Fitting a nanobody to a bacterial cupin

How does a binder cover a surface that is oily in one place and charged in the next? Burying hydrophobic side chains is generally favorable, but every polar group taken away from water needs a new partner. Our target, a bacterial cupin type-2 domain-containing protein, poses this problem at a site whose strands and loops mix aromatic, aliphatic and charged residues.

The target sequence is: MIKAYKLFTGPDGNSHVETGSISPGFLIGAESIEFKESPVHASFDWHNDPTPQYVLTLAGVLEFTCLGGETFTLHPGDVLLAIDHTGTGHKWRLLTDDPWKRAYVIFKEGADTHFVPDPA

The starting nanobody is: QVQLQESGGGLVAAGGSLRLSCAASGNTRYVGIMGWYRQAPGKERELVASIITGGSTYYADSVKGRFTISRDNAKNTVYLAMASLKPEDTAVYYCAAGYLHVGIPVELEEDDVKYWGQGTQVTVSS

In silico complex, binder last:
């Protein structure tokens, strides 16, 4: 199972999170991929409205927080599907002494993300 | 590929105003953040202001209250309204653009800039 978290903007204007998985075995159109590293103890206190994207965490464990109080933890190998590109966004902090190493994948407009929500 | 075209630079007296424009063309669908850098002679290039698609802005302390950044998303154009100009605002102003990623601040850092304009000269005479 490829564990995933979907960040999206709800009707209240806040970011919300849905847990699930990415279905393997499908081709997904990508516009770009970019690798980035942030130093240890990095954090981001305020929200931004990301371009719709996957975030593939290669190293580092992060806590994400939405304005409404929802939280989740990304581990290496988890996929973050960020589509909260409007509204209040989110913040994050590193929980470990390792740098956050990740890849950003901007998928083509209208692409099927193959995100499958966990059963209720 | 994205191309950035600046306009609106020139010579102005201290206390005056200018409005810079930067139009983005090409594959602009995923350009989520735009801003302005400036470089004065003999100085390092510095971020002046940035704005994301959602409207959140960043301003350098040296320009807060005097400069206003705005964006027309339909035209993929960013503007810098500069008021109460000072001789120290004299510089080449560069339009900058990038992708807006999770964990990247509204403050458009130089390492996150993907596309640069050619620059427009602003000269403030005393």
């Amino acid at each position: 199972m490829i564990k995933a978290y979907k960040l999206f903007t709800g009707p209240d204007g806040n970011s919300h999170v849905e847990t699930g998985s990415i279905s393997p075995g499908f081709l997904i159109g990508a516009e770009s991929i970019e690798f980035k590293e942030s130093p240890v103890h990095a954090s981001f206190d305020w929200h931004n409205d990301p371009t719709p994207q996957y975030v593939l965490t290669l190293a580092g464990v992060l806590e994400f927080t939405c304005l409404g109080g929802e939280t989740f933890t990304l581990h290496p190998g988890d996929v973050l599907l960020a589509i909260d590109h409007t509204g209040t966004g989110h913040k994050w902090r590193l929980l470990t002494d390792d740098p956050w190493k990740r890849a950003y994948v901007i998928f083509k407009e209208g692409a099927d993300t193959h995100f499958v929500p966990d059963p209720a | 590929q994205v191309q950035l075209q600046e306009s609106g630079g020139g010579l102005v007296a201290a206390g005056g105003s200018l409005r810079l424009s930067c139009a983005a063309s090409g594959n602009t669908r995923y350009v989520g953040i735009m801003g302005w850098y400036r470089q004065a002679p003999g100085k390092e290039r510095e971020l002046v202001a940035s704005i994301i698609t959602g409207g959140s802005t960043y301003y350098a302390d040296s320009v807060k209250g005097r400069f206003t950044i705005s964006r027309d998303n339909a035209k993929n154009t960013v503007y810098l309204a500069m008021a109460s100009l000072k001789p120290e605002d004299t510089a080449v102003y560069y339009c900058a653009a990038g992708y807006l990623h999770v964990g990247i601040p509204v403050e458009l850092e130089e390492d996150d800039v993907k596309y640069w304009g050619q620059g427009t000269q602003v000269t403030v005479s005393s």

Every structure and outcome here comes from a computational prediction, and none from a binding experiment. Numbering runs sequentially along each chain, without an antibody scheme. Swaps are always in the binder, and each round starts from the running best.

We begin with V102->G in CDR3. The valine sits among the target's P50, V55, F64, L80 and H90, while its backbone hydrogen-bonds to Q53 and Y104. The variant scores far below the start, and the prediction cannot place it reliably. Glycine probably leaves a hydrophobic pocket empty and loosens the loop. We keep the valine.

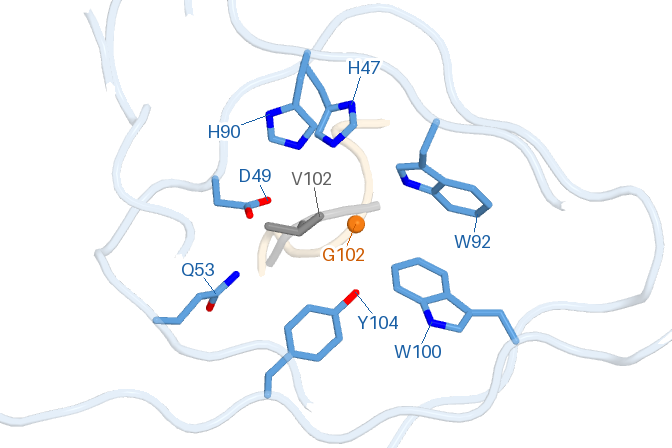
V102->G is shown near target Q53, H90 and Y104, with the old side chain gray, the new orange and target residues blue, as in all close-ups. Throughout, dashed lines are the polar contacts of just the one model drawn; only those that persist from model to model count as bonds in the text.

Next come R29->T, Y30->L and Y99->A. In CDR1, R29 forms a salt bridge with target E109, while Y30 lies against E31, T51 and I106 and hydrogen-bonds to the backbone of F107 and E109. In CDR3, Y99 also rests on target I106. The modelled interface improves, and this becomes the running best. T29 now leans on target E31, while L30 and A99 only graze the surface. These sparser contacts do not explain the gain, and no single swap can claim it.

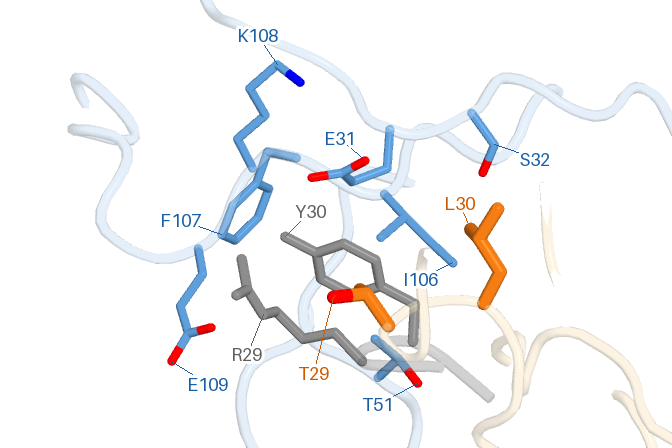
Y30->L and R29->T appear with target E31, T51, I106 and E109.

Now take N27->R, G103->E and I104->V. N27 hydrogen-bonds to target E31, G103 brushes target F44, W92 and W100, and I104 rests against target K36. This design ranks far lower than the running best, with no dependable placement. Forcing a carboxylate among aromatic rings could be costly, though the other swaps may contribute.

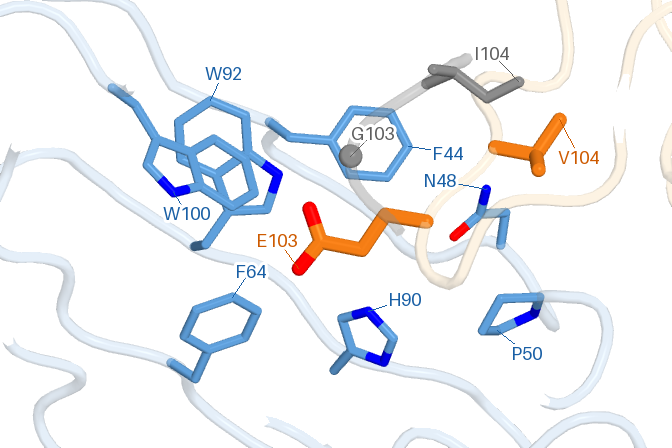
G103->E and I104->V are laid onto the earlier design's pose, near target F44, W92 and W100.

Another round combines T29->V, L30->E and L100->P. T29 contacts target E31, which L30 skims. L100 lies on target D49 and P50, and its backbone hydrogen-bonds to Q53 and the backbone of T51. The trio comes out far behind in the prediction, and its position is uncertain. Proline lacks a backbone NH, and the new glutamate could be repelled by target E31, so either might be responsible.

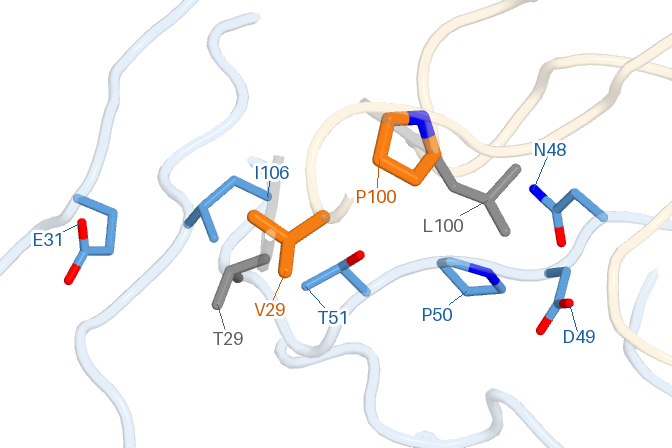
L100->P and T29->V are drawn with target E31, D49, P50 and T51.

What about I104->P alone, replacing the isoleucine beside target K36? It scores below the running best. Proline gives up that contact and only just reaches target F44. Lost packing or a stiffer loop may account for the drop.

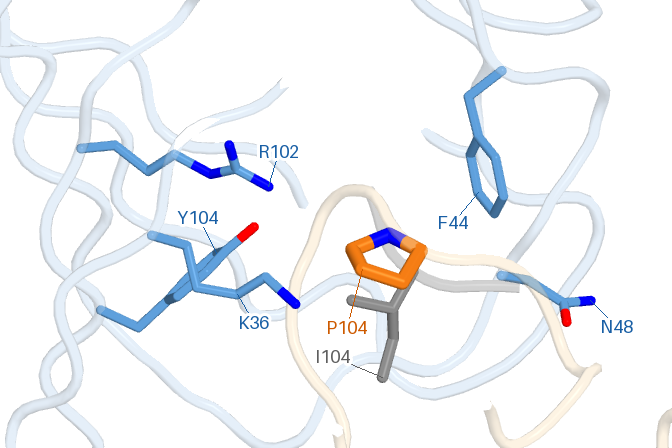
I104->P is seen with target K36 and F44.

We turn to A99->Y, V102->I and I104->A. A99 grazes target I106, V102 occupies the pocket around target V55, F64 and L80, and I104 meets target K36. The modelled interface deteriorates sharply. Yet Y99 contacts target T51 and I106, I102 reaches A82 and H90, and the backbone of A104 bonds to H47. Elsewhere, binder L30 gains contacts while N27 loses its bond to target E31. The larger isoleucine may shift how the nanobody sits, but this round does not isolate it.

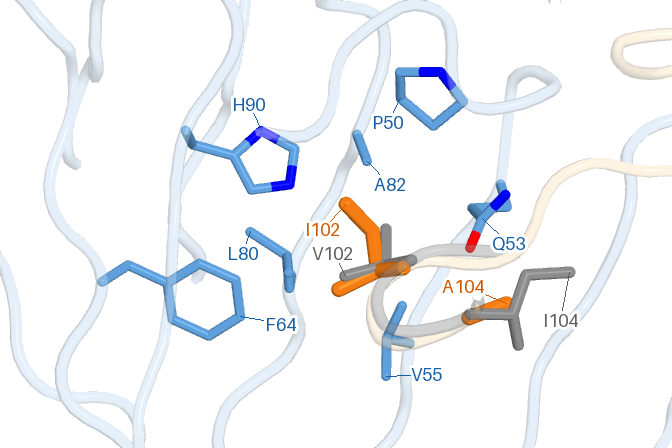
V102->I and I104->A appear with target V55, F64, L80 and A82.

L100->T puts a small polar side chain where leucine covers target D49 and P50. The design ranks lower. Threonine hydrogen-bonds to target T51, and binder I52 settles against D49, but the leucine's packing is gone. The new contacts apparently do not repay that loss.

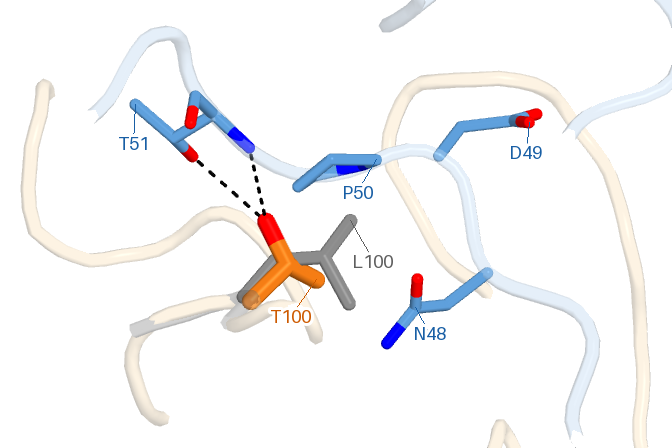
L100->T is shown beside target D49, P50 and T51.

Consider L30->M, G103->F and D112->G. L30 lightly touches target E31, S32 and I106, and G103 skirts the target's aromatic rings. D112 makes a salt bridge with target K36, close to the like charge of E34. This combination scores far below the running best and yields no trustworthy complex. A phenyl ring may not fit at position 103, and removing the salt bridge could add to the cost.

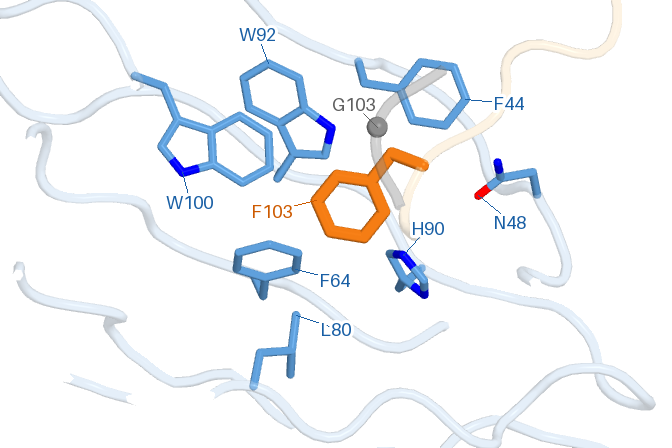
G103->F is laid onto the earlier design's pose, among target F44, W92 and W100.

With L100->Y, an aromatic ring replaces the leucine over target D49 and P50. It comes out behind in the prediction. Tyrosine preserves the packing and backbone bonds, and even adds a hydrogen bond to target H47, so the contacts leave this result unexplained.

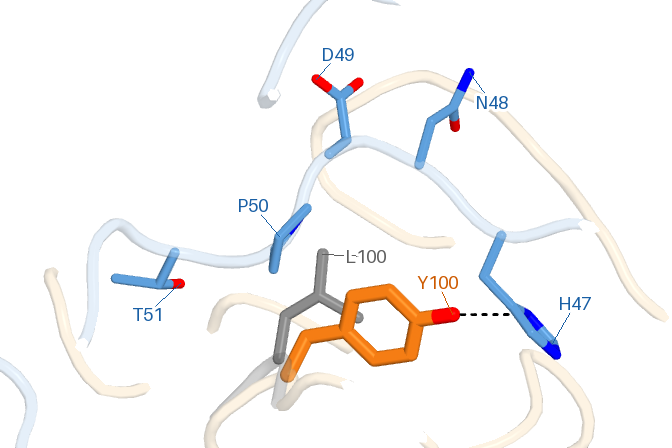
L100->Y is drawn with target H47, D49 and P50.

The next swaps are L30->K, I52->T and V102->I. L30 grazes target E31, S32 and I106, I52 in CDR2 grazes N48, and V102 sits in its pocket. The variant ranks far lower. K30 hardly meets target E31, while T52 bonds to D49 and the G103 backbone to W92. I102 reaches target L7, W46 and A82 but leaves F64, and binder N27 again loses its bond to E31. Both designs carrying I102 fare badly, which suggests a shape-sensitive pocket, although each has other swaps.

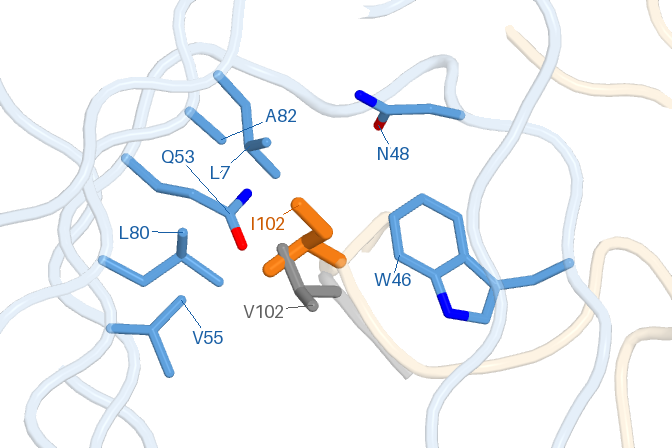
V102->I appears with target L7, W46, V55, L80 and A82.

T29->S removes a methyl group from the threonine resting on target E31. The two designs score about level, and we keep threonine. Serine makes only glancing contact with target E31, T51 and I106, so that methyl seems to contribute little.

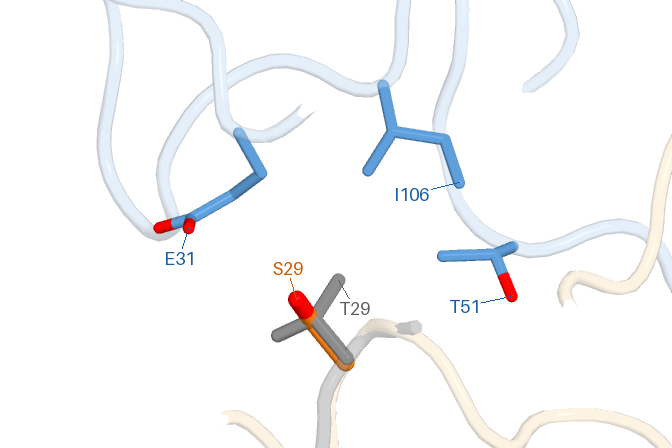
T29->S is shown near target E31, T51 and I106.

K114->N replaces the CDR3 lysine that forms a salt bridge with target E34. The variant comes out ahead in the prediction and becomes the running best. Asparagine hydrogen-bonds to the same glutamate. Binder L30 now rests against target S32, and the backbone of binder D111 bonds to target K36. A shorter partner for E34 may let the surrounding surfaces settle closer together.

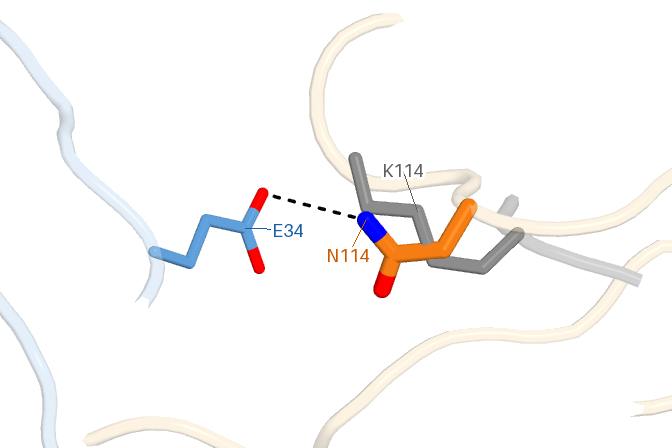
K114->N is seen with target E34.

From there, D112->Y changes the aspartate paired with target K36. The modelled interface deteriorates. Tyrosine lies against the lysine but cannot balance its charge, which suggests that this salt bridge is useful.

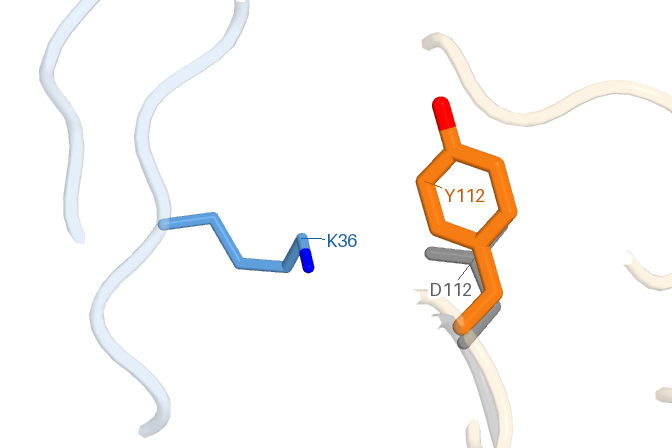
D112->Y is drawn beside target K36.

G103->S adds a small side chain where glycine brushes target F44 and W92. It scores far below the running best, and the nanobody has no reliable placement. With this swap isolated, we can infer that the position needs glycine's tiny size or its access to unusual backbone angles. That also fits the rounds with glutamate and phenylalanine here.

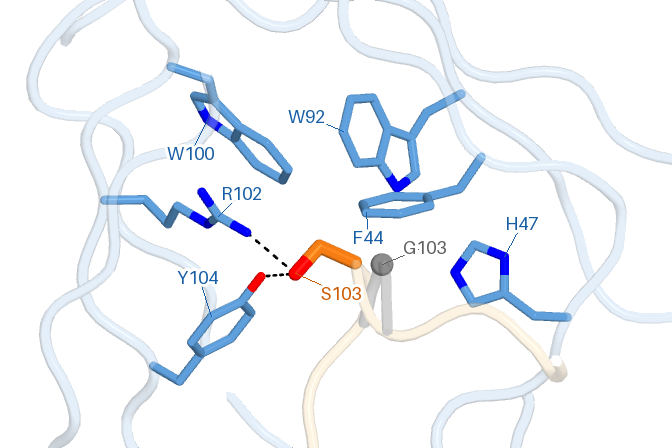
G103->S appears with target F44, W92 and W100.

Now come G54->E, V102->E and G103->L. G54 in CDR2 lies just within reach of target D49, V102 fills its pocket, and G103 borders target F44 and W92. The design ranks far lower, without a credible docked arrangement. Charge repulsion, a buried carboxylate and crowding are all plausible, and we cannot separate them.

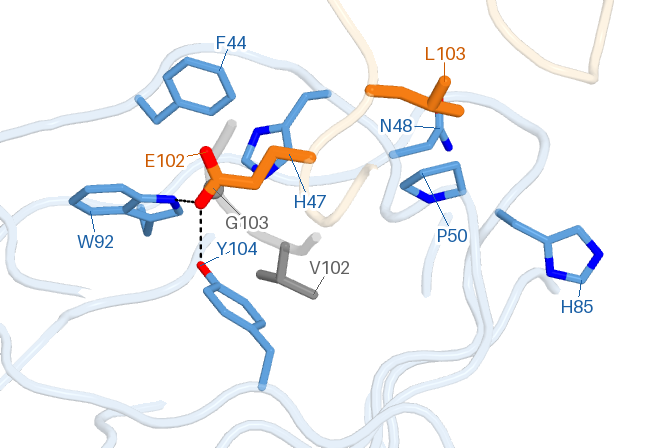
V102->E and G103->L are shown with target F44, P50, W92 and Y104.

H101->D replaces a histidine that hydrogen-bonds to target E34 and lies against Y104 and I106. In the prediction it comes out far behind, with its position unresolved. Aspartate would remove the ring and bring a negative charge next to E34, and both changes are likely to hurt.

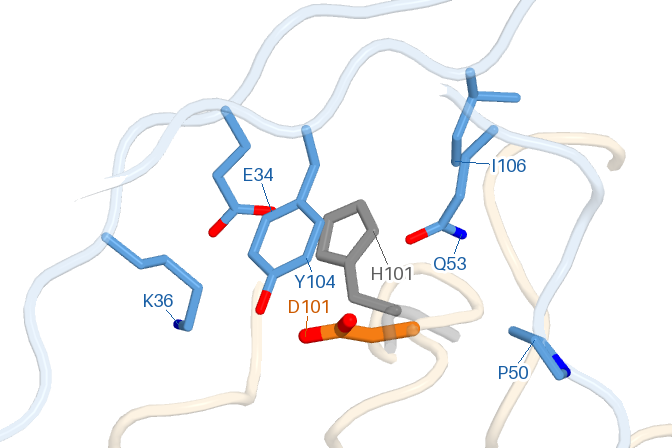
H101->D is laid onto the earlier design's pose, near target E34, Y104 and I106.

L100->D returns us to the leucine on target D49 and P50. This variant scores below the running best. Aspartate keeps the backbone bonds and the P50 contact and bonds to target H47, but no longer lies against D49. An acid is probably a poor neighbor for that target aspartate.

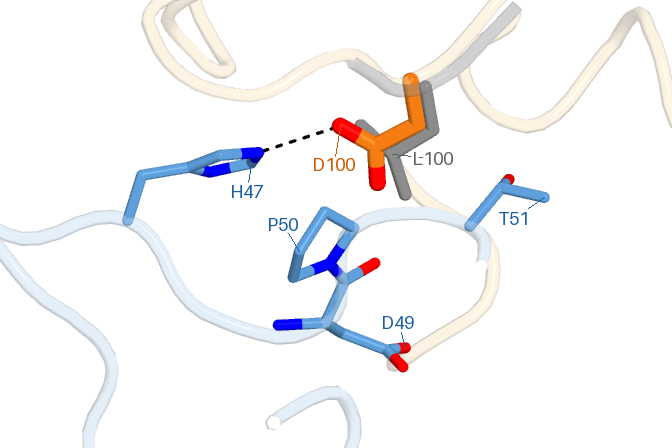
L100->D is seen with target H47, D49, P50 and T51.

G32->S changes a CDR1 glycine that lightly touches target T51. The modelled interface deteriorates greatly. Serine hydrogen-bonds to T51 and binder I52 meets target D49, while binder V102 loses its packing against target Q53. The added side chain may nudge CDR3 out of position, though such modest changes hardly explain so large a drop.

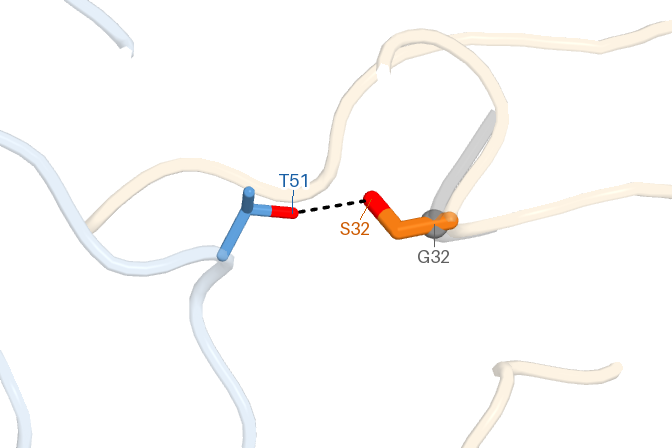
G32->S is drawn next to target T51.

The overall best design carries R29->T, Y30->L, Y99->A and K114->N. It ranks far higher than the start, and its predicted interface is moderately confident.

Its sequence is: QVQLQESGGGLVAAGGSLRLSCAASGNTTLVGIMGWYRQAPGKERELVASIITGGSTYYADSVKGRFTISRDNAKNTVYLAMASLKPEDTAVYYCAAGALHVGIPVELEEDDVNYWGQGTQVTVSS

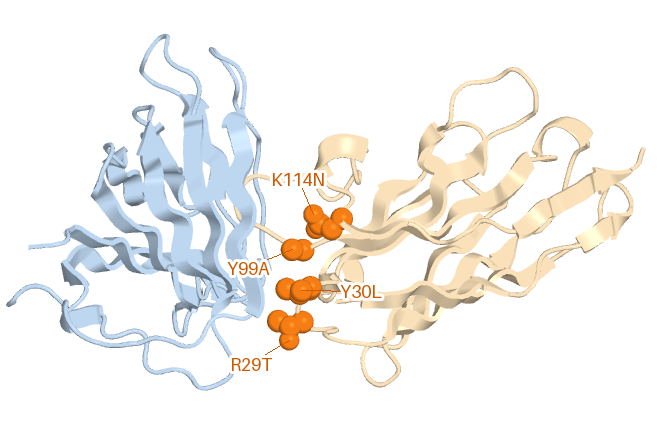
The final complex shows the target in pale blue and the binder in pale orange, with side chains that differ from the start as orange spheres.

So what does this target want from a binder? The predictions favor an interface carried by CDR3 positions 100 to 103, with backbone hydrogen bonds to target T51, Q53 and Y104. Leucine at 100 covers target D49 and P50, and outranks threonine, tyrosine and aspartate. Histidine at 101 offers a ring for packing and a hydrogen bond to target E34. Valine at 102 fits the hydrophobic pocket, and glycine at 103 lies beside the target's aromatic rings.

Around that core, the predictions favor an acid at 112 facing target K36, a short neutral amide at 114 facing target E34, and isoleucine over proline at 104. Smaller residues at 29, 30 and 99 are favored as a set, with binder N27 still bonded to target E31. The predictions argue against emptying the pocket, placing acids at 100 or 101, and enlarging the glycines at 32 or 103. Several swaps add a hydrogen bond and still rank lower, so judge each new contact together with what it displaces.